Designing an antibody against a Bacillota glycosyltransferase

The target is a glycosyltransferase from Bacillota, possibly just one domain of the enzyme. The site is a largely helical surface where aromatic and aliphatic side chains lie among lysines and an arginine.

Target sequence: MSEPIRVLQIVTTMNRGGLETMLMNYYRNIDRSKIQFDFLEHRSEESDYDQEIMSLGGKIYRISTLNPFSFTYRKELKQFFKNHPEYKIVHCHLDCMSSIPLSYAKKAGIKVRIAHSHNSNQDKNLKYLLKLFYKRK

Starting antibody Fv: VH: QVQLQESGPGLVKPSETLSLTCAVSGYSIEDDGFWGWIRQPPGKGLEWIGSIFFGEIISYNPSLKSRVTISVDTSKNQFSLKLSSVTAADTAVYYCAGDYDDDYGPGNWGQGTLVTVSS VL: QSVLTQPPSVSAAPGQKVTISCSGSSSNIGGFTVSWYQQLPGTAPKKLIYDSNNRPSGIPDRFSGSKSGTSATLGITGLQTGDEADYYCGTHGLDGSRVFGGGTKLEIK

Computed backbone of the complex, before any changes:
């Protein structure tokens, strides 16, 4: 395929914070003709980095506020993955809550699913994700 | 369309293990949802025991955790409860329940089964 | 003793309305959605309200739910004798536990 491989980044928001800034540093510096980041955000209002993400060719999707016990939230997750079979790689940054969206991603057939701890090796995990991606190409 | 049915012995001796099974028809317990056990002592309120998410992620009520095991048999579409070292305080109606996304509603409960702990 | 506090009983005449309160804390109702259950005598509980204010298919619109801060309310209008039951609120805690109120007996007089 001539299109980049799209990696879905699942986050609470893309406002200026430690995780978000680190993600943007990687996103600015990867070869976006080969790897593209899209974002699933858990807030309806625009985040600080949204305009830059779009200028870099990323898509932004929005979902209800994170509530793994809400029927509405889980239904939206299920429908999102059903509607977006293009994602082969999902990287989830919701700490202890990551198992919920990653379970729906698994059921949708997404084979590469990565859970990220907020207070640890975020830089190493992102480098590892990119390394796996290049191997798969 | 989705039905949950509890089964197991209605009488258990003190210090033994209470064992129940929930059979689910019309929905795959590994496809979606929280599936779990709730109990109700006679004349009292509801107490959550534990739940399974997508047939594999299990959580327990902290007050019961040391005595409880919940397990899944995906080939039979069943999940089970074991409660060890029972006493008279464990006498209750035991319900299985699911919180799942279905065309007919967001979940269902079984009819319940009374388990009496008595010599 | 219950994490969520409900009045032990309420009563009203047929055709009237009632509300049933459910009080919790910032670590449960404040952070998570509320469900309501009806338990008719001798039967299993039935979900009336999910996600704080939604009705499952088949539940009439005279049942309503709301949530504000750390409290939730079940409203029932046009009371019928068949509404005589126990009503439970339920939610989740920060540790992922599921918690219920102590229940409210609705008497129709």
């Amino acid at each position: 395929m001539s299109e980049p491989i799209r990696v879905l980044q699942i986050v609470t928001t893309m406002n200026r914070g430690g995780l978000e800034t680190m993600l943007m540093n990687y996103y600015r510096n990867i070869d976006r003709s080969k790897i593209q980041f899209d974002f699933l955000e858990h807030r309806s209002e625009e985040s600080d980095y949204d305009q830059e993400i779009m200028s870099l060719g990323g898509k932004i999707y929005r979902i209800s506020t994170l509530n793994p016990f809400s029927f509405t939230y889980r239904k939206e997750l299920k429908q999102f993955f059903k509607n977006h079979p293009e994602y082969k790689i999902v990287h989830c940054h919701l700490d202890c809550m990551s198992s919920i969206p990653l379970s729906y991603a698994k059921k949708a057939g997404i084979k590469v699913r990565i859970a990220h701890s907020h207070n640890s090796n975020q830089d190493k995990n992102l480098k590892y994700l990119l390394k796996l991606f290049y191997k798969r190409k | 369309q989705v039905q949950l049915q509890e089964s197991g012995p209605g009488l258990v001796k003190p210090s033994e293990t209470l064992s129940l099974t929930c059979a689910v028809s019309g929905y795959s317990i590994e496809d979606d949802g929280f599936w779990g056990w709730i109990r109700q002592p006679p004349g009292k309120g509801l107490e959550w025991i534990g739940s399974i998410f997508f047939g594999e992620i299990i959580s327990y009520n902290p007050s019961l955790k040391s005595r409880v095991t919940i397990s899944v048999d995906t080939s039979k579409n069943q999940f089970s409860l074991k409660l060890s070292s029972v006493t008279a305080a464990d006498t209750a109606v035991y319900y299985c329940a699911g919180d799942y996304d279905d065309d007919y509603g967001p979940g269902n409960w079984g009819q319940g089964t009374l388990v009496t702990v008595s010599s | 003793q219950s994490v969520l506090t409900q009045p032990p009983s309420v009563s009203a005449a047929p055709g009237q309305k009632v509300t049933i309160s459910c009080s919790g804390s910032s670590s449960n109702i404040g952070g998570f959605t509320v469900s309501w259950y009806q338990q008719l005598p001798g039967t299993a509980p039935k979900k009336l309200i999910y996600d704080s204010n939604n009705r499952p298919s088949g539940i009439p619109d005279r049942f309503s739910g709301s949530k504000s801060g750390t409290s939730a309310t079940l409203g029932i209008t046009g009371l019928q004798t068949g509404d005589e039951a126990d009503y439970y609120c339920g939610t989740h805690g920060l540790d992922g536990s599921r918690v219920f109120g102590g229940g409210t007996k609705l008497e129709i007089k």

Residues marked HC or LC belong to the antibody's heavy or light chain, each numbered sequentially; unmarked residues belong to the target. Every structure and every change in binding described here is a prediction, and none has been measured. Each trial is compared with the baseline, the best design so far.

1. What happens with HC Y to R at position 27, HC F to Y at position 54 and LC D to Y at position 51? HC Y27 has no lasting contact, HC F54 lies against S103, Y104 and K107, and LC D51 hydrogen-bonds to S70, T72 and the backbone of F71 and T72. The set is predicted to be strongly deleterious, with no reliable pose. Losing the aspartate's hydrogen bonds is one plausible cause.

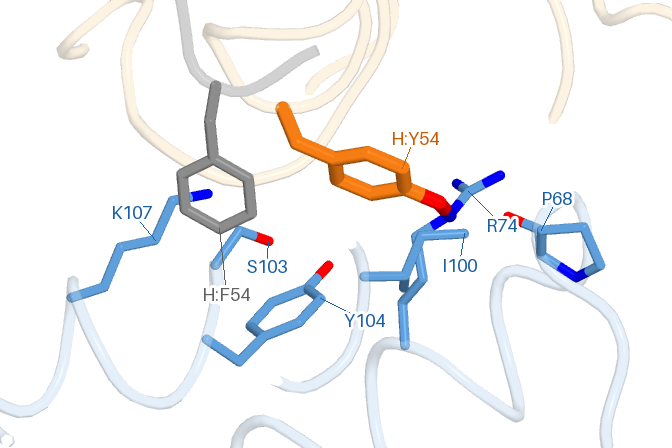
HC F to Y at position 54 near S103, Y104 and K107, with the old side chain gray, the new one orange and target residues blue. Here and below, any dashes link polar atoms that lie close in one sampled model; the description keeps to bonds found in a majority of the models.

2. How does the design fare with HC I to D at position 57, HC Y to F at position 100 and LC Y to R at position 50? HC I57 grazes S99 and S103, HC Y100 grazes F71, and the framework residue LC Y50 packs against F71. The calculation strongly disfavors the combination and cannot place the antibody with confidence. An arginine may be a poor substitute for the ring against F71, especially on so positive a surface.

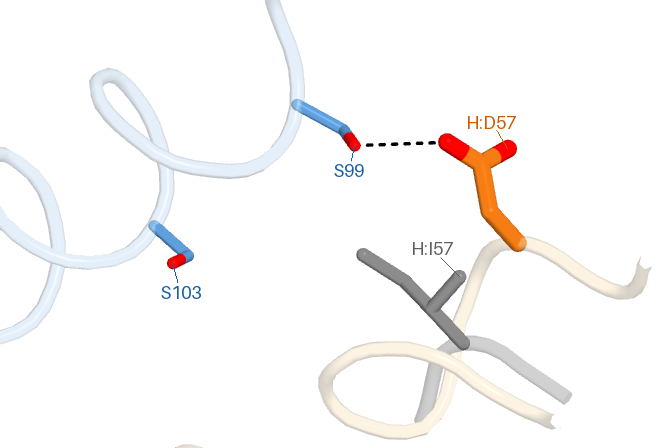
HC I to D at position 57, with S99 and S103.

3. What does HC P to S at position 106 do? This CDR-H3 proline rests on F71. The mutation is predicted to be beneficial and joins the baseline. The serine makes no lasting contact, but HC D103 gains a salt bridge to K75, so removing the rigid proline may let the loop settle differently.

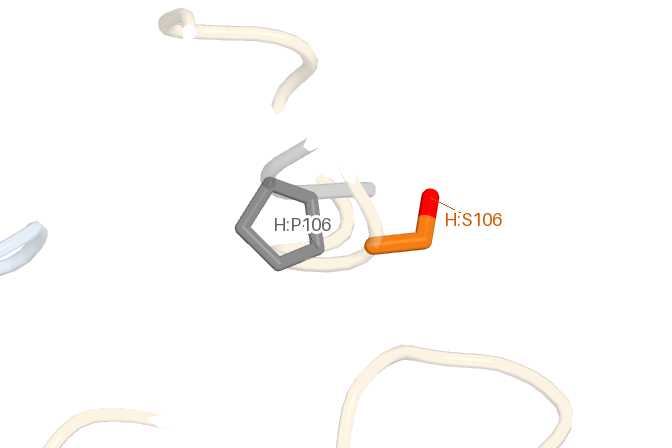
HC P to S at position 106, with the old binder overlaid on the new pose.

4. What follows from HC F to N at position 54? The CDR-H2 ring lies against S103, Y104 and K107. The predicted effect is neutral, and the baseline stands. The asparagine hydrogen-bonds to S103, packs against K107 and bonds to it through the backbone. HC E30, HC F53 and HC I57 gain contacts, while HC D31 loses its salt bridge to K107. Gains and losses apparently cancel.

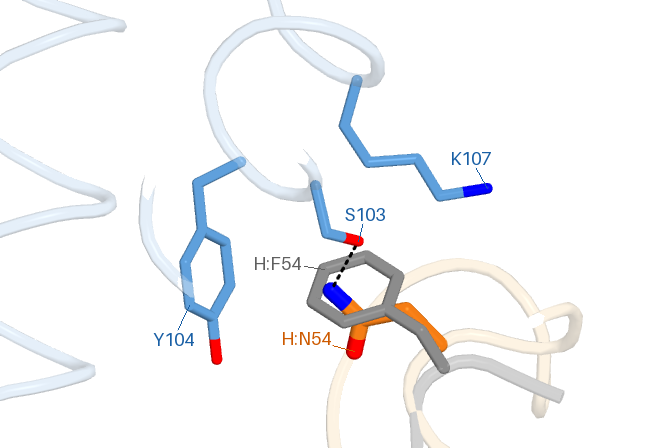
HC F to N at position 54, with S103, Y104 and K107.

5. What is the effect of three HC mutations, D to E at position 32, D to L at position 101 and D to E at position 103? HC D32 pairs with K78 and hydrogen-bonds to Y104, HC D101 pairs with K75 and K78, and HC D103 pairs with K75. The calculation favors the set, which is carried forward. HC E32 keeps Y104 and now bridges to R74, while HC E103 has no stable partner. HC L101 nestles against F71, R74, K75 and K78. Lysine and arginine have long hydrocarbon stems, and covering them may repay the lost salt bridges.

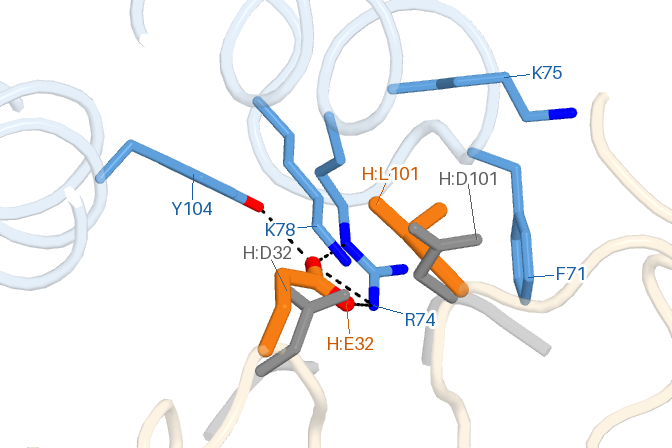
HC D to L at position 101 and D to E at position 32, with F71, R74, K75, K78 and Y104.

6. What comes of HC F to Y at position 53, HC Y to M at position 100 and LC D to S at position 51? HC F53 packs against I100, S103 and Y104, HC Y100 brushes F71 and R74, and LC D51 grips S70 through T72. Together they are predicted to be strongly deleterious, leaving no credible pose. Serine may be unable to reproduce the carboxylate's hydrogen bonds, though the other mutations could also be responsible.

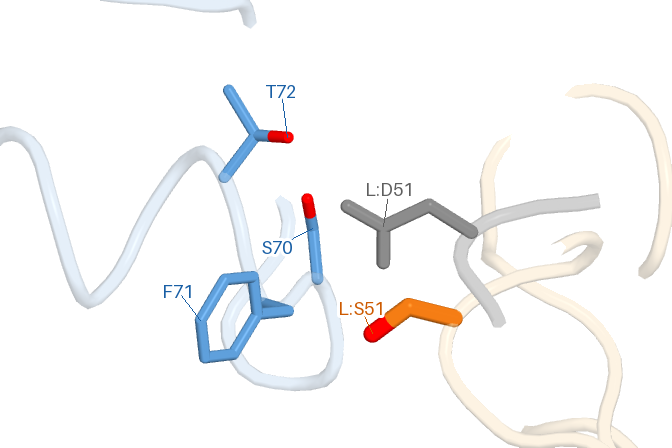
LC D to S at position 51, with S70, F71 and T72.

7. How does the LC respond to T to V at position 33, G to F at position 96 and R to E at position 98? LC T33 skims N67, F69 and S70, LC G96 skims F69, and LC R98 has no lasting contact. This trial is predicted to be beneficial and becomes the baseline. LC F96 packs against F69, M97 and I100, LC V33 meets S70, and LC E98 stays unengaged. LC L94 also gains packing with M97, and HC D31 with K107. Covering the hydrophobic patch probably helps, although no mutation is tested alone.

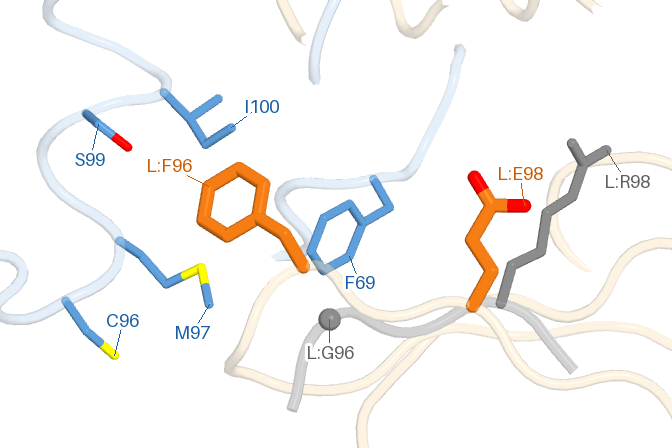
LC G to F at position 96 and R to E at position 98, with F69, M97 and I100.

8. What about HC F to W at position 54, LC G to P at position 93 and LC F to N at position 96? HC F54 lies against S103, Y104 and K107, LC G93 grazes F69, and LC F96 covers F69, M97 and I100. The set is disfavored by the calculation. The tryptophan and proline keep their predecessors' partners, but LC N96 leaves the hydrophobic patch and HC D31 lets go of K107. Either loss could contribute.

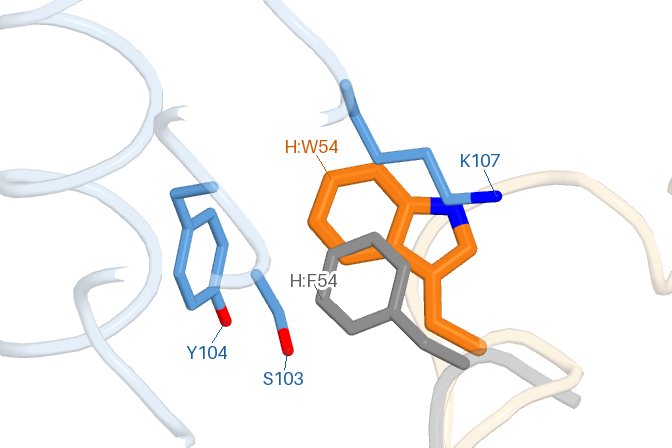
HC F to W at position 54, with S103, Y104 and K107.

9. What results from HC F to Q at position 53, HC D to Y at position 102 and LC F to I at position 32? HC F53 packs against I100 and Y104, HC D102 brushes F71, and LC F32 rests on P68 and F69. The prediction is strongly deleterious. HC Q53 only grazes I100, HC Y102 finds no steady partner, and LC I32 keeps F69 but loses P68. The loss of aromatic packing is a likely explanation.

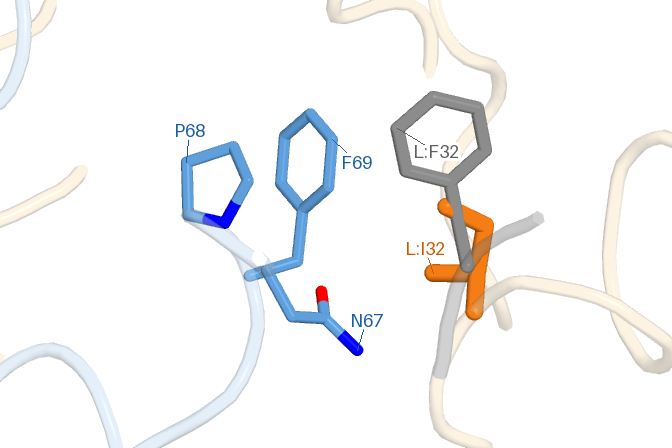
LC F to I at position 32, with N67, P68 and F69.

10. What does HC L to E at position 101 do? The leucine lies against F71, R74, K75 and K78. The calculation disfavors the mutation. The glutamate forms a salt bridge to K78 and still meets F71 and K75, but loses R74, and HC D31 stops packing against K107. Despite the positive charges nearby, this position seems to gain more from nonpolar packing than from an ion pair.

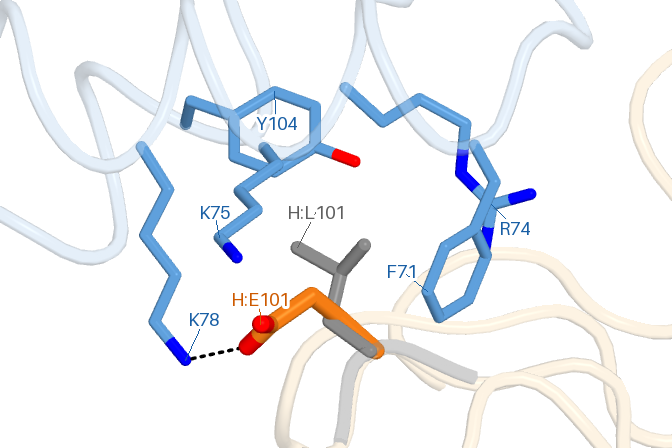
HC L to E at position 101, with F71, R74, K75 and K78.

11. How do HC F to T at position 53, LC D to L at position 51 and LC F to M at position 96 fare? The old residues engage I100 and Y104, S70 through T72, and F69, M97 and I100, respectively. A strongly deleterious effect is predicted, and no dependable pose emerges. Leucine's side chain cannot hydrogen-bond, and both rings are gone, so several causes are possible.

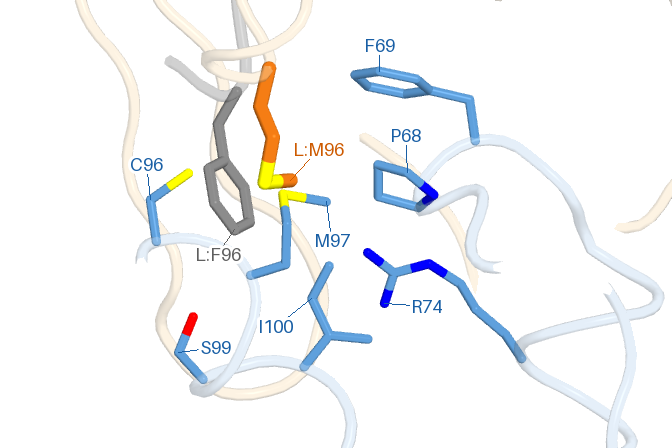
LC F to M at position 96, with F69, M97 and I100.

12. What happens with LC G to A at position 93? This CDR-L3 glycine only skims F69. The mutation is predicted to be neutral and is not kept. The alanine has no lasting contact, while LC F32 picks up M97. The position appears peripheral enough to tolerate a methyl group.

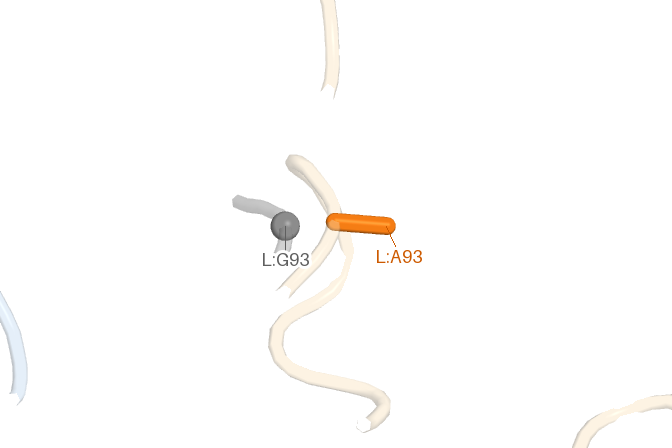
LC G to A at position 93.

13. What follows from HC F to Y at position 53, HC E to D at position 56 and LC D to F at position 51? HC F53 meets I100 and Y104, HC E56 pairs with K106, and LC D51 hydrogen-bonds along S70 through T72. These are strongly disfavored by the calculation, with no trustworthy pose. Every replacement of LC D51 so far ends this way, suggesting an anchoring role, though other mutations always accompany it.

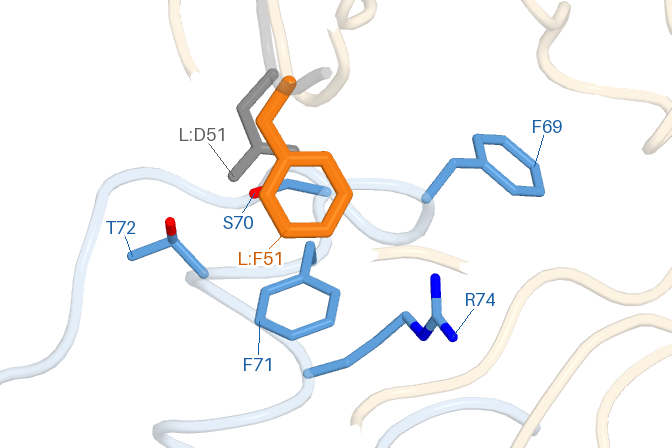
LC D to F at position 51, overlaid on the earlier design's pose, with S70, F71 and T72.

14. What is the effect of HC F to D at position 54, LC V to T at position 33 and LC L to D at position 94? HC F54 lies against S103, Y104 and K107, LC V33 against S70, and LC L94 against M97. The combination is predicted to be deleterious. HC D54 hydrogen-bonds to S103 and pairs with K107, which HC D31 releases, while LC T33 and LC D94 only brush the target. One salt bridge merely replaces another, so the thinner packing may go uncompensated.

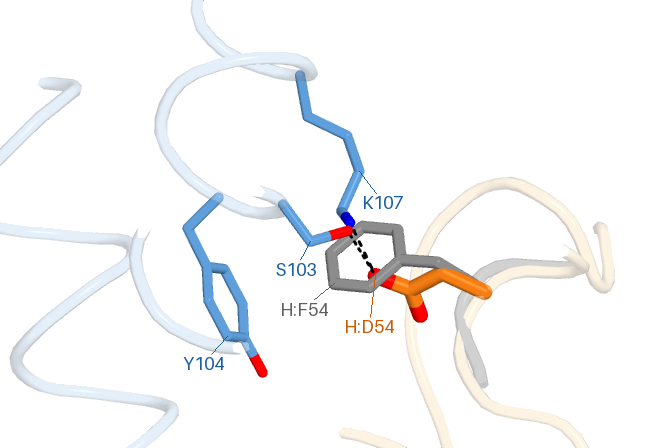
HC F to D at position 54, with S103, Y104 and K107.

15. What does HC E to F at position 30 do? This CDR-H1 glutamate grazes K107. The calculation finds the mutation neutral, and the baseline is unchanged. The ring also only grazes K107, so the side chain here probably contributes little.

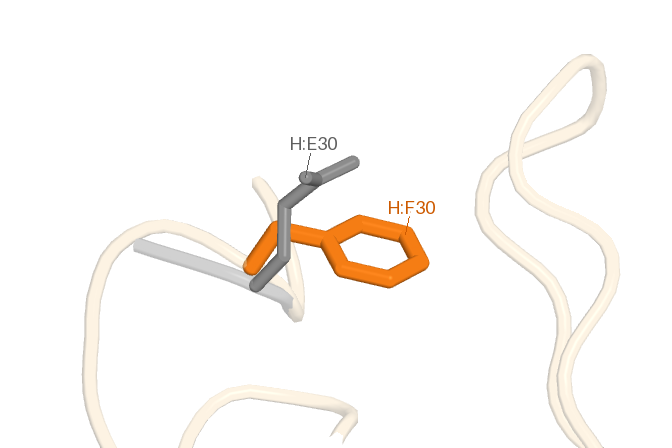
HC E to F at position 30.

The best design is the one from trial 7, which also carries the mutations of trials 3 and 5. It is predicted to be far better than the start, with moderate confidence in the modelled interface.

Final antibody Fv: VH: QVQLQESGPGLVKPSETLSLTCAVSGYSIEDEGFWGWIRQPPGKGLEWIGSIFFGEIISYNPSLKSRVTISVDTSKNQFSLKLSSVTAADTAVYYCAGDYLDEYGSGNWGQGTLVTVSS VL: QSVLTQPPSVSAAPGQKVTISCSGSSSNIGGFVVSWYQQLPGTAPKKLIYDSNNRPSGIPDRFSGSKSGTSATLGITGLQTGDEADYYCGTHGLDFSEVFGGGTKLEIK

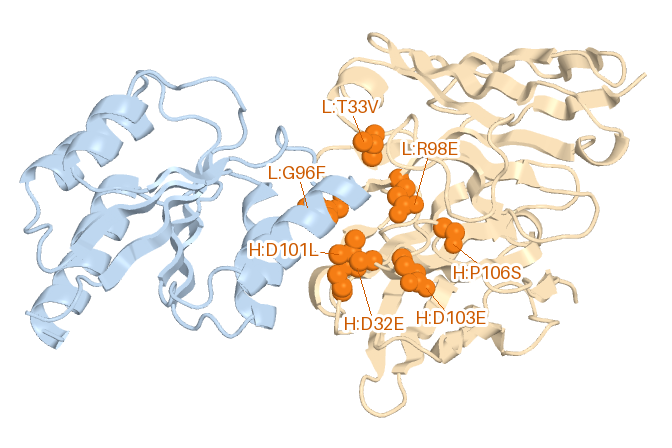
The final complex, with the target pale blue, the binder pale orange and side chains that differ from the start as orange spheres.

The predictions favor nonpolar cover for the target's hydrophobic patches. LC F32, LC H92 and LC F96, with HC F34, surround F69; LC L94 and LC F96 meet M97; HC F53 lies on I100 and Y104; and LC Y50 rests on F71. At HC position 101, leucine is favored over glutamate against F71 and the nearby basic side chains. HC position 54 accepts either phenylalanine or asparagine.

The favored design also places carboxylates at specific spots: LC D51 along S70 through T72, HC E32 and HC D99 at R74, HC E56 at K106 and HC D31 at K107. The predictions argue against replacing LC D51 or HC F53, or making LC positions 94 and 96 polar, though that evidence comes only from combined mutations. They also caution against giving up good packing for an acidic side chain simply because a lysine is near.